The site on this Pedobacter toxin, a PemK/MazF family member from a type II toxin-antitoxin system, poses a mixed chemical problem. Leucines and aromatic rings lie among acidic and basic side chains, so an antibody Fv must cover greasy patches without stranding a charge or a backbone polar group. Nothing here is measured; all structures and binding outcomes are a model's predictions.

The target sequence is MPAYKRGDVLLVYFPFSDDPNQSKLRPAVLLEDSIDDHIVVKCTKTDVSKYGPCIKVNKGSSEYEDMGLWEPTYISITETAELKKHDIHSYLGECPESLIDKIDELCEKHKKGN

The starting Fv, our first working design, is VH: EVQLVESGGGLIQPGGSLRLSCAASGLTSLRYLMSWVRQAPGKGLEWVSVIDGNGETYYADSVKGRFTISRDNSKNTLYLQMNSLRAEDTAVYYCARPLYPGLSWGQGTLVTVSS VL: DIQMTQSPSSLSASVGDRVTITCQASQDIFDNLNWYQQKPGKAPKLLIYDVDELDTGVPSRFSGSGSGTDFTFTISSLQPEDIATYYCQQYKDIRWTFGQGTRLEIK

Predicted structure:
Amino acid sequence: MPAYKRGDVLLVYFPFSDDPNQSKLRPAVLLEDSIDDHIVVKCTKTDVSKYGPCIKVNKGSSEYEDMGLWEPTYISITETAELKKHDIHSYLGECPESLIDKIDELCEKHKKGN
Amino acid sequence: EVQLVESGGGLIQPGGSLRLSCAASGLTSLRYLMSWVRQAPGKGLEWVSVIDGNGETYYADSVKGRFTISRDNSKNTLYLQMNSLRAEDTAVYYCARPLYPGLSWGQGTLVTVSS
Amino acid sequence: DIQMTQSPSSLSASVGDRVTITCQASQDIFDNLNWYQQKPGKAPKLLIYDVDELDTGVPSRFSGSGSGTDFTFTISSLQPEDIATYYCQQYKDIRWTFGQGTRLEIK
Repeated sequence: MPAYKRGDVLLVYFPFSDDPNQSKLRPAVLLEDSIDDHIVVKCTKTDVSKYGPCIKVNKGSSEYEDMGLWEPTYISITETAELKKHDIHSYLGECPESLIDKIDELCEKHKKGN
Repeated sequence: EVQLVESGGGLIQPGGSLRLSCAASGLTSLRYLMSWVRQAPGKGLEWVSVIDGNGETYYADSVKGRFTISRDNSKNTLYLQMNSLRAEDTAVYYCARPLYPGLSWGQGTLVTVSS
Repeated sequence: DIQMTQSPSSLSASVGDRVTITCQASQDIFDNLNWYQQKPGKAPKLLIYDVDELDTGVPSRFSGSGSGTDFTFTISSLQPEDIATYYCQQYKDIRWTFGQGTRLEIK
């Protein structure tokens, strides 16, 4: 009965925005762990900073090693998906609390800016 | 820097048992996805077993029922218990951490199963 | 398991030659395919991930292409240090299986 928890870095079948019936396997950070749904934000190697709020995780940091990611990653706050348990492929690692705090701060700023 | 160091290999007779260990450094724990991959002399890489963050285990058909993957997070150590060894289990055994997108590998430990 | 079949099993080429290796998956793996280089006595080293993305520090003479079930690995101009065995590897599912390998030798 190990539950997923907030801050877990998961490899997930992330739906394409233009065709949600199809998906690609990619890393994502779990934000909400509810009974019915798992809310995740996308991790991407593409620098998306000019398109929306994101956080860069650099390859050389200890935070990066614990996340199970090989390449530098951007956590894109506005690229979210609602997933069921069967959409989750595997556990890669976890975010440190400091990174979760940064994600929370950026999410709160984004909500207030709307 | 993450380092994976395998140990416990050696010469064993058919039907015998060995326990391989993989010590990890540079990680806070081994509660993540971890894998064993082997390579018989002169042959290719063969996936052997994986354990996920929840403790669920998966095995190649060639070893199912004979090998057991486990880990001890307090020691940052991954294990492979190998029972009922056969000549075809002779290989270098690598500990690997599946990262996105690739694998981080140890140096390997040789297991030889011979009369 | 998803079976990965490489071709050829071995290949001999001259320095400066273009080298091509293929990999076929038993089912659609999209772009969840990596290429590794293994030199004798060493663990495999990641060269290319997600079909065509070079890992950091990998020379540009290495490239990859394909999608779905059919994939190609290319060395545009073979160098002496490229003597190795090359493996494709899928990560479409949690059981990350490999092709049987292609041994590359210099004439």

Numbering runs sequentially along each chain. Antibody residues are marked heavy or light, and all others belong to the target.

Heavy Arg97 hydrogen-bonds to the backbone of target Glu65, heavy Pro101 rests on Trp70, and light Glu53 lies against Lys45. Does mutating heavy Arg97 to Asp, heavy Pro101 to Tyr and light Glu53 to Asp reduce predicted affinity? Yes, it seems to decrease, and the candidate is dropped. No reliable pose emerges. Aspartate cannot donate arginine's hydrogen bond, but any of the three mutations could be responsible.

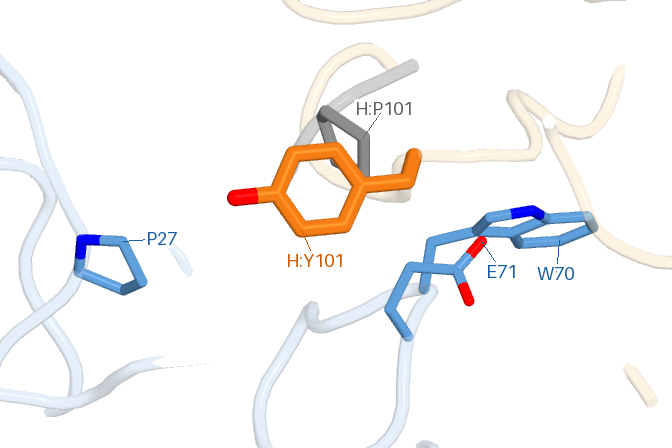
Heavy Pro101 to Tyr is laid onto the earlier pose near target Pro27, Trp70 and Glu71, with the old side chain gray, the new one orange and target residues blue. Each close-up shows one of several predicted models, with close polar atoms joined by dashes; a bond that most other predictions lack is treated as absent in the text.

Heavy Gly53 grazes target Tyr91, and light Lys92 makes a backbone hydrogen bond to His89. In the model, do heavy Gly53 to Leu and light Lys92 to Ile tighten or loosen the complex? Neither, and the working design stays. The leucine meets Tyr4 and Ser90, while the isoleucine's backbone bonds to Tyr13, for no net gain.

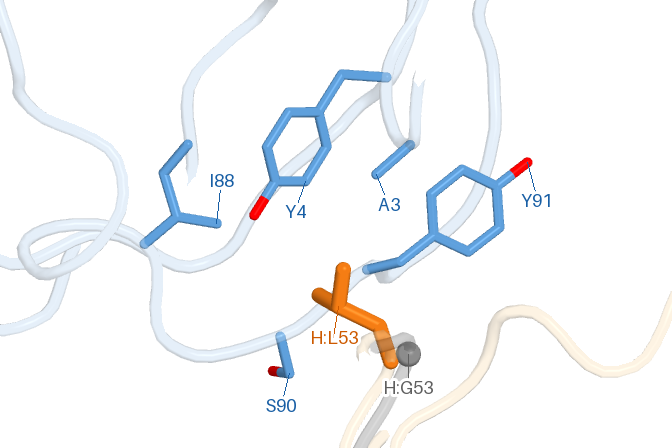
Heavy Gly53 to Leu is shown in the new pose near target Tyr4, Ser90 and Tyr91.

Heavy Tyr32 covers target Leu92 and Gly93, and light Tyr91 leans on Leu25. Do heavy Tyr32 to Phe and light Tyr91 to Asn improve predicted recognition? No, it is about the same, and neither is kept. The phenylalanine meets target Tyr91, the asparagine only skims Leu25 and His89, and light Asp31 loses its salt bridge to Lys24. Heavy Leu99 gains contact with Leu69, perhaps compensating.

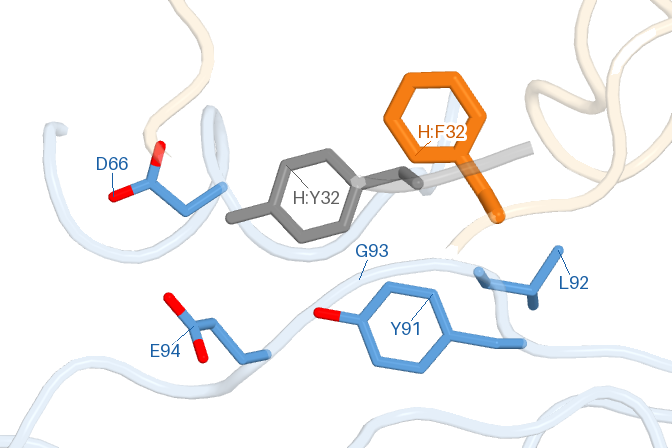
Heavy Tyr32 to Phe is shown beside target Tyr91, Leu92 and Gly93.

Heavy Arg31 pairs with target Glu94 but sits near the like charge of Lys5, while heavy Asn54 brushes Tyr4. Would heavy Arg31 to Lys and heavy Asn54 to Asp tighten or loosen the modelled grip? Tighten it, and this becomes the working design. The lysine forms a salt bridge with Asp8, bonds to the Ala3 backbone and lies against Pro2, Tyr4 and target Tyr91. The aspartate touches Met1 and Pro2 and pairs with Lys85. Matched charges probably help, though the credit cannot be divided.

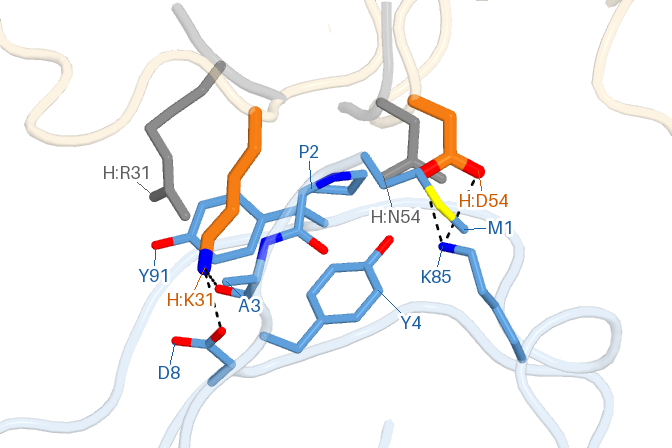
Heavy Arg31 to Lys and Asn54 to Asp are shown in the new pose near target Ala3, Asp8 and Lys85.

Heavy Lys31 and heavy Asp54 now pair with target Asp8 and Lys85. Does mutating heavy Lys31 to Asn and heavy Asp54 to Phe reduce predicted affinity? Yes, sharply, so both are discarded. The model finds no dependable pose, plausibly because neutral side chains can form neither salt bridge.

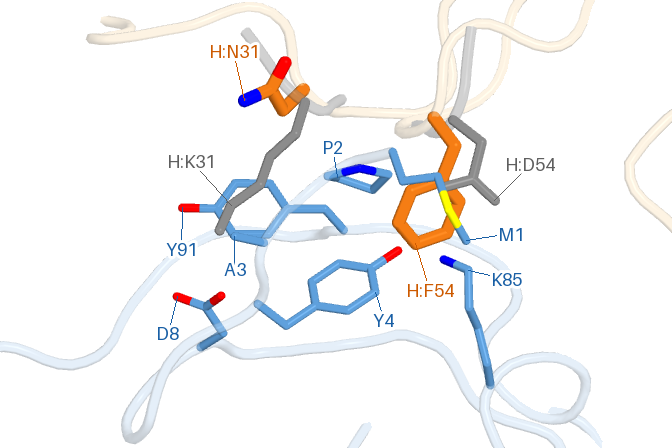
Heavy Lys31 to Asn and Asp54 to Phe are laid onto the earlier pose near target Asp8 and Lys85.

Heavy Thr28 lightly touches target Glu94, and light Asp31 pairs with Lys24. In the model, do heavy Thr28 to Ala and light Asp31 to Thr tighten or loosen the complex? They loosen it and are dropped, with no trustworthy pose to inspect. Removing the charge opposite Lys24 may matter, although an earlier candidate lost that bridge without net harm.

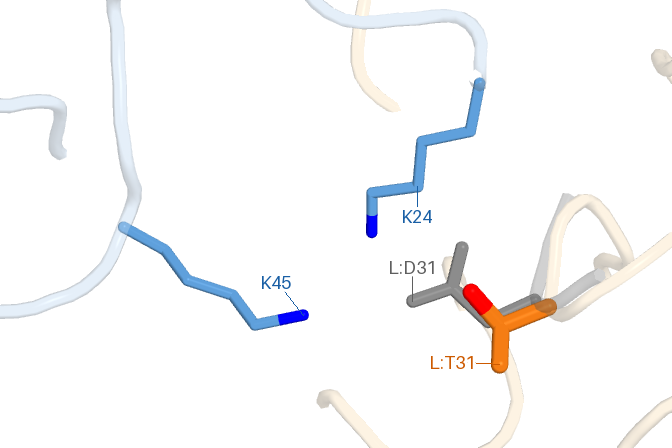
Light Asp31 to Thr is laid onto the earlier pose near target Lys24 and Lys45.

Heavy Asp54 pairs with target Lys85, light Asn32 bonds to the Leu25 backbone, and light Ile94 grazes His89. Do heavy Asp54 to Trp, light Asn32 to Phe and light Ile94 to His improve predicted recognition? No, it worsens greatly, and the working design stands. The pose is unresolved, but rings replacing small polar groups could both crowd the interface and cost it polar bonds.

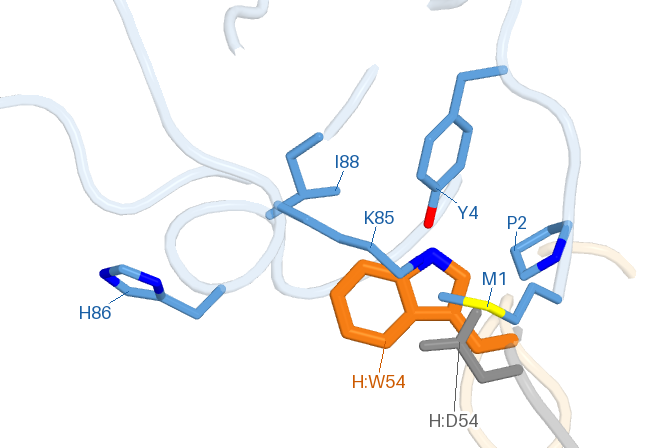
Heavy Asp54 to Trp is laid onto the earlier pose near target Pro2, Tyr4 and Lys85.

Heavy Leu99 lies on target Gly68 and Trp70. Light Asp55 bonds to Trp70 and pairs with Lys59, but sits near acidic Glu71. Would heavy Leu99 to Val and light Asp55 to Ala tighten or loosen the modelled grip? Tighten it greatly, and both enter the working design. The valine stays on Trp70, heavy Ser104 joins it, and light Thr56 gains a backbone hydrogen bond to Glu71, which the alanine just brushes. Relieved repulsion and a closer fit around the tryptophan may both contribute.

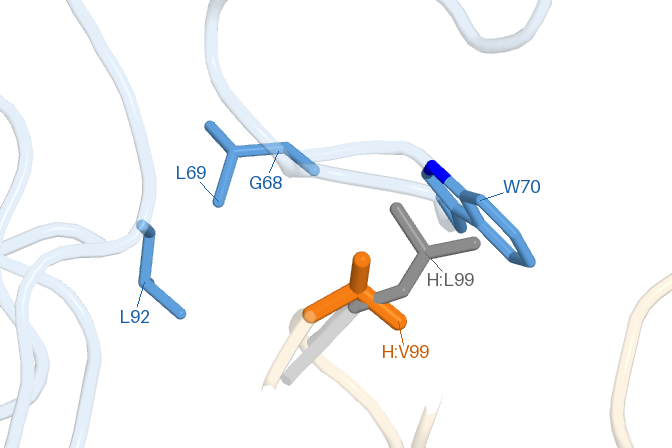
Heavy Leu99 to Val is shown near target Gly68, Leu69 and Trp70.

Heavy Asp52 has no lasting target contact. Heavy Tyr100 sits on Leu11 and Pro27 and bonds, backbone to backbone, with Gly68 and Trp70. Does mutating heavy Asp52 to Asn and heavy Tyr100 to Phe reduce predicted affinity? Yes, and the pair is set aside. The asparagine finds no steady partner, while the phenylalanine keeps the old contacts and adds Leu69 and Leu92. However, heavy Pro101 and heavy Ser104 leave Trp70, which may outweigh that gain.

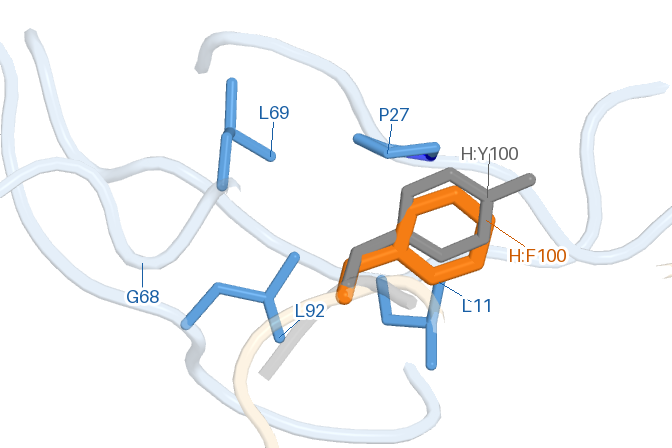
Heavy Tyr100 to Phe is shown among target Leu11, Pro27, Leu69 and Leu92.

Heavy Lys31 pairs with target Asp8, and heavy Tyr100 covers Leu11 and Pro27. In the model, do heavy Lys31 to Phe and heavy Tyr100 to Val tighten or loosen the complex? They loosen it severely and are not kept. No credible pose forms. Phenylalanine cannot make the salt bridge, and valine is probably too short to replace the ring.

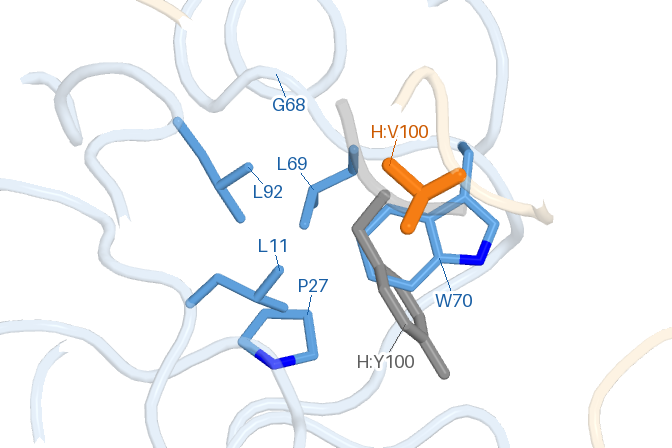
Heavy Tyr100 to Val is shown near target Leu11, Pro27 and Trp70.

Heavy Asp54 touches target Pro2 and pairs with Lys85, while light Tyr49 rests on Glu71. Do heavy Asp54 to His and light Tyr49 to Arg improve predicted recognition? No, it is much poorer, so the working design stays. The histidine meets Ala3, Tyr4 and Lys85 without a salt bridge, and the arginine merely skims Trp70. The Fv shifts and heavy Tyr100 loses its backbone bonds, a likely part of the cost.

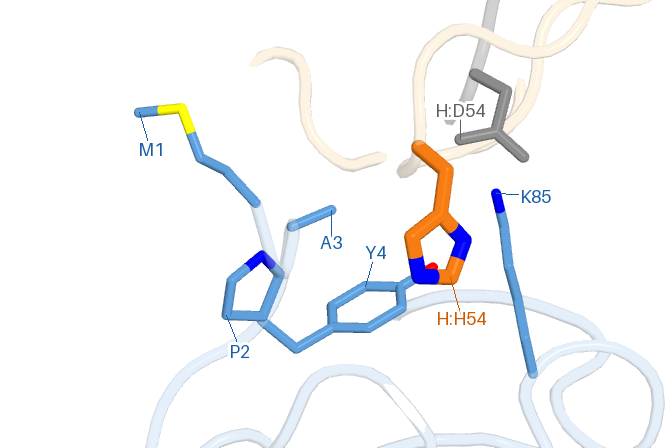
Heavy Asp54 to His is shown near target Ala3, Tyr4 and Lys85.

Heavy Asp52 remains without a steady partner, heavy Pro98 touches target Ser90, and heavy Tyr100 covers Leu11 and Pro27. Would heavy Asp52 to Asn, heavy Pro98 to Gln and heavy Tyr100 to Phe tighten or loosen the modelled grip? Tighten it, and all three are carried forward. The glutamine reaches Leu11, the phenylalanine adds Leu92, and the asparagine stays unengaged. Since the other two mutations fared worse without it, glutamine makes the difference in this setting, perhaps by freeing the loop from proline's constraint.

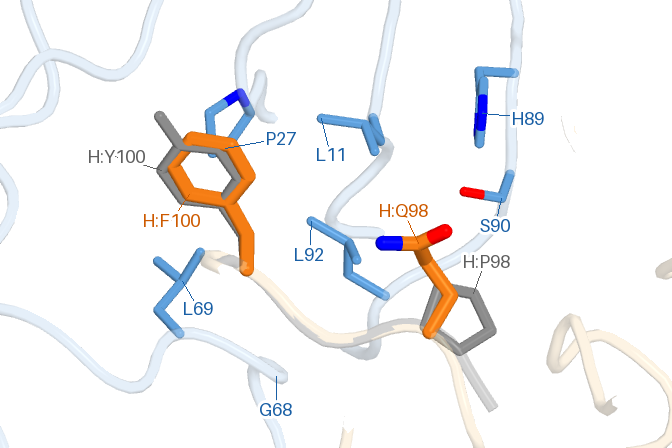
Heavy Tyr100 to Phe and Pro98 to Gln are shown near target Leu11, Ser90 and Leu92.

Heavy Gln98 now touches target Leu11, and heavy Val99 touches Trp70. Does mutating heavy Gln98 to Ile and heavy Val99 to Thr reduce predicted affinity? Yes, it seems to fall, and neither is kept. The isoleucine adds Leu92 and the threonine hydrogen-bonds to Trp70. Yet heavy Ser104 leaves Trp70 and light Tyr91 loses its backbone bond to His89, so local gains may come at the neighbours' expense.

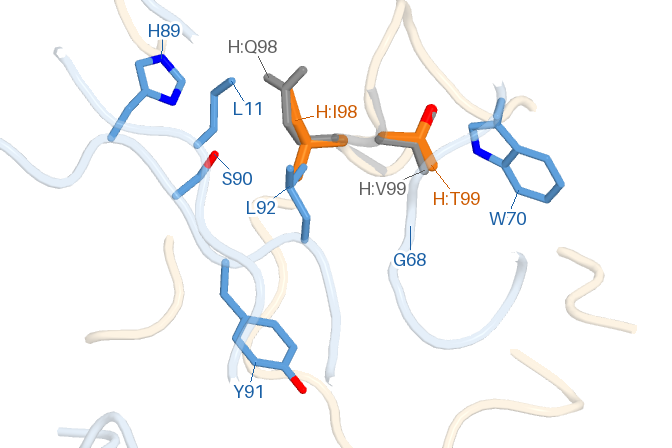
Heavy Gln98 to Ile and Val99 to Thr are shown near target Leu11, Trp70 and Leu92.

Heavy Tyr32 lies on target Tyr91 and Leu92, and heavy Leu33 on Ser90. In the model, do heavy Tyr32 to His and heavy Leu33 to Pro tighten or loosen the complex? They loosen it and are dropped. The histidine retains only Leu92, and the proline grazes target Tyr91. The pose moves, breaking the bridges to Asp8 and Lys85. Proline, rigid and lacking a backbone NH, may suit this strand poorly.

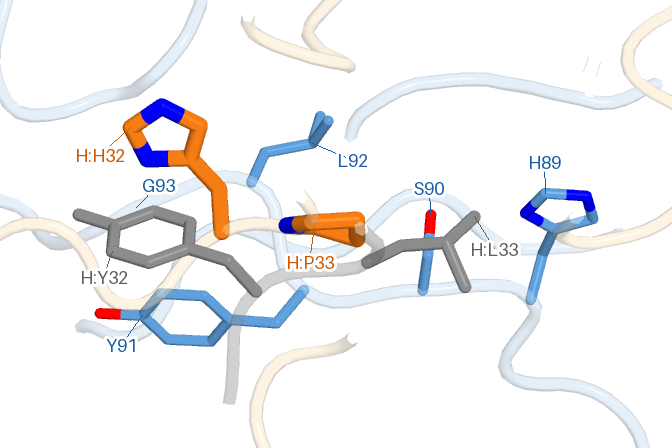
Heavy Tyr32 to His and Leu33 to Pro are shown beside target Ser90, Tyr91 and Leu92.

Heavy Ser29 brushes target Tyr91, and light Tyr49 rests on Glu71. Do heavy Ser29 to Ile and light Tyr49 to Gln improve predicted recognition? No, it worsens, and the working design stands. The isoleucine has no stable contact, while the glutamine meets Trp70 in a shifted pose that takes heavy Val99 off that ring. Both replacements of light Tyr49 accompany a shift, hinting that it helps seat the Fv.

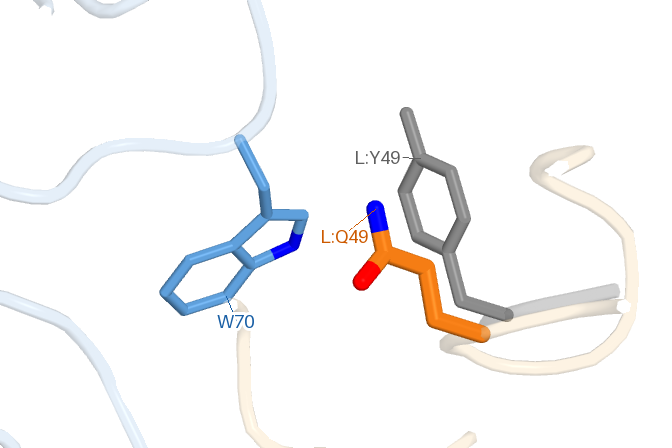
Light Tyr49 to Gln is shown in the new pose beside target Trp70.

Heavy Tyr32 covers target Tyr91 and Leu92, and light Glu53 pairs with Lys45. Would heavy Tyr32 to Phe and light Glu53 to Arg tighten or loosen the modelled grip? Loosen it, so neither is adopted. The phenylalanine keeps the same contacts. The arginine pairs with Glu71 but faces the positive Lys45, and heavy Val99 leaves Trp70. The charge reversal is the likelier cause, though it is not tested alone.

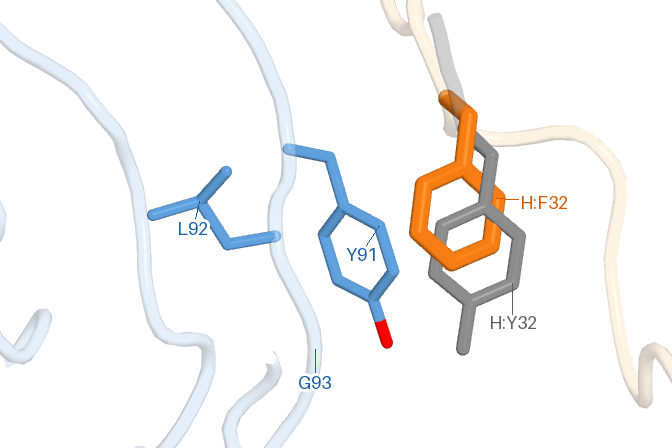
Heavy Tyr32 to Phe is shown beside target Tyr91, Leu92 and Gly93.

Heavy Leu33 touches target Ser90, while light Trp96 makes no steady contact. Does mutating heavy Leu33 to Thr and light Trp96 to Thr reduce predicted affinity? No, it seems to increase, giving a new working design. Heavy Thr33 keeps Ser90 and bonds to the backbone of target Tyr91 through both main chain and side chain. Heavy Ser29 also bonds to that tyrosine, and heavy Asn52 to the His89 backbone, though heavy Gln98 leaves Leu11. Better pairing with the strand is a plausible cause, but light Thr96, still out of contact, could help indirectly.

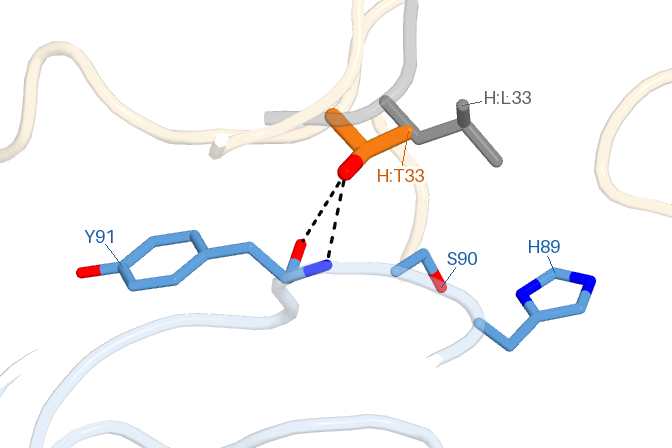
Heavy Leu33 to Thr is shown beside target His89, Ser90 and Tyr91.

Heavy Tyr32 spans target Tyr91, Leu92 and Gly93, and light Asp93 skims Tyr13 and His89. In the model, do heavy Tyr32 to Leu and light Asp93 to Tyr tighten or loosen the complex? Neither, and the working design stays. The leucine keeps only target Tyr91, and light Ile94 stops leaning on His89. A backbone bond from the new tyrosine to His89 may offset these losses.

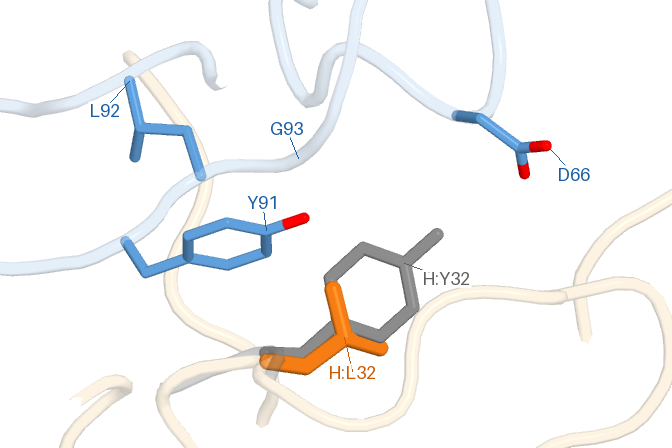
Heavy Tyr32 to Leu is shown beside target Tyr91, Leu92 and Gly93.

The best design overall is therefore the working design that gained heavy Thr33 and light Thr96, and it is predicted to bind far better than the start. It also carries heavy Lys31, Asn52, Asp54, Gln98, Val99 and Phe100, and light Ala55.

Its sequence is VH: EVQLVESGGGLIQPGGSLRLSCAASGLTSLKYTMSWVRQAPGKGLEWVSVINGDGETYYADSVKGRFTISRDNSKNTLYLQMNSLRAEDTAVYYCARQVFPGLSWGQGTLVTVSS VL: DIQMTQSPSSLSASVGDRVTITCQASQDIFDNLNWYQQKPGKAPKLLIYDVDELATGVPSRFSGSGSGTDFTFTISSLQPEDIATYYCQQYKDIRTTFGQGTRLEIK

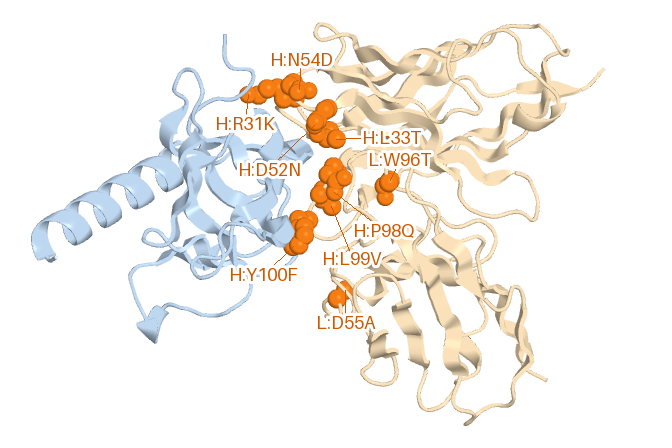
The final complex shows the target in pale blue, the Fv in pale orange and the changed side chains as orange spheres.

For this target, the predictions favor an aromatic ring at heavy 100 over Leu11, Pro27 and Leu92, with its backbone bonded to Gly68 and Trp70. Compact residues, heavy Val99, Pro101 and Ser104, surround Trp70, and glutamine at heavy 98 supports the phenylalanine version of this loop. Along the target strand from His89 to Leu92, they favor hydrogen-bonding partners, notably heavy Thr33 and Asn52, while heavy 32 appears to tolerate some hydrophobic alternatives.

Around the edge, they favor heavy Lys31 opposite Asp8, acids at light 31 and 50 opposite Lys24, and light Glu53 opposite Lys45. Aspartate is preferred at heavy 54, although in the final pose it engages Tyr4 rather than Lys85. Near Glu71, the favored residues are light Tyr49 and a small, neutral one at light 55.

Judging from mutations made in combination, the predictions disfavor rings at heavy 54, neutral residues at heavy 31, proline at heavy 33, a short side chain at heavy 100, and a positive charge facing Lys45. They also warn against local gains that pull neighbouring residues off Trp70 or break backbone hydrogen bonds.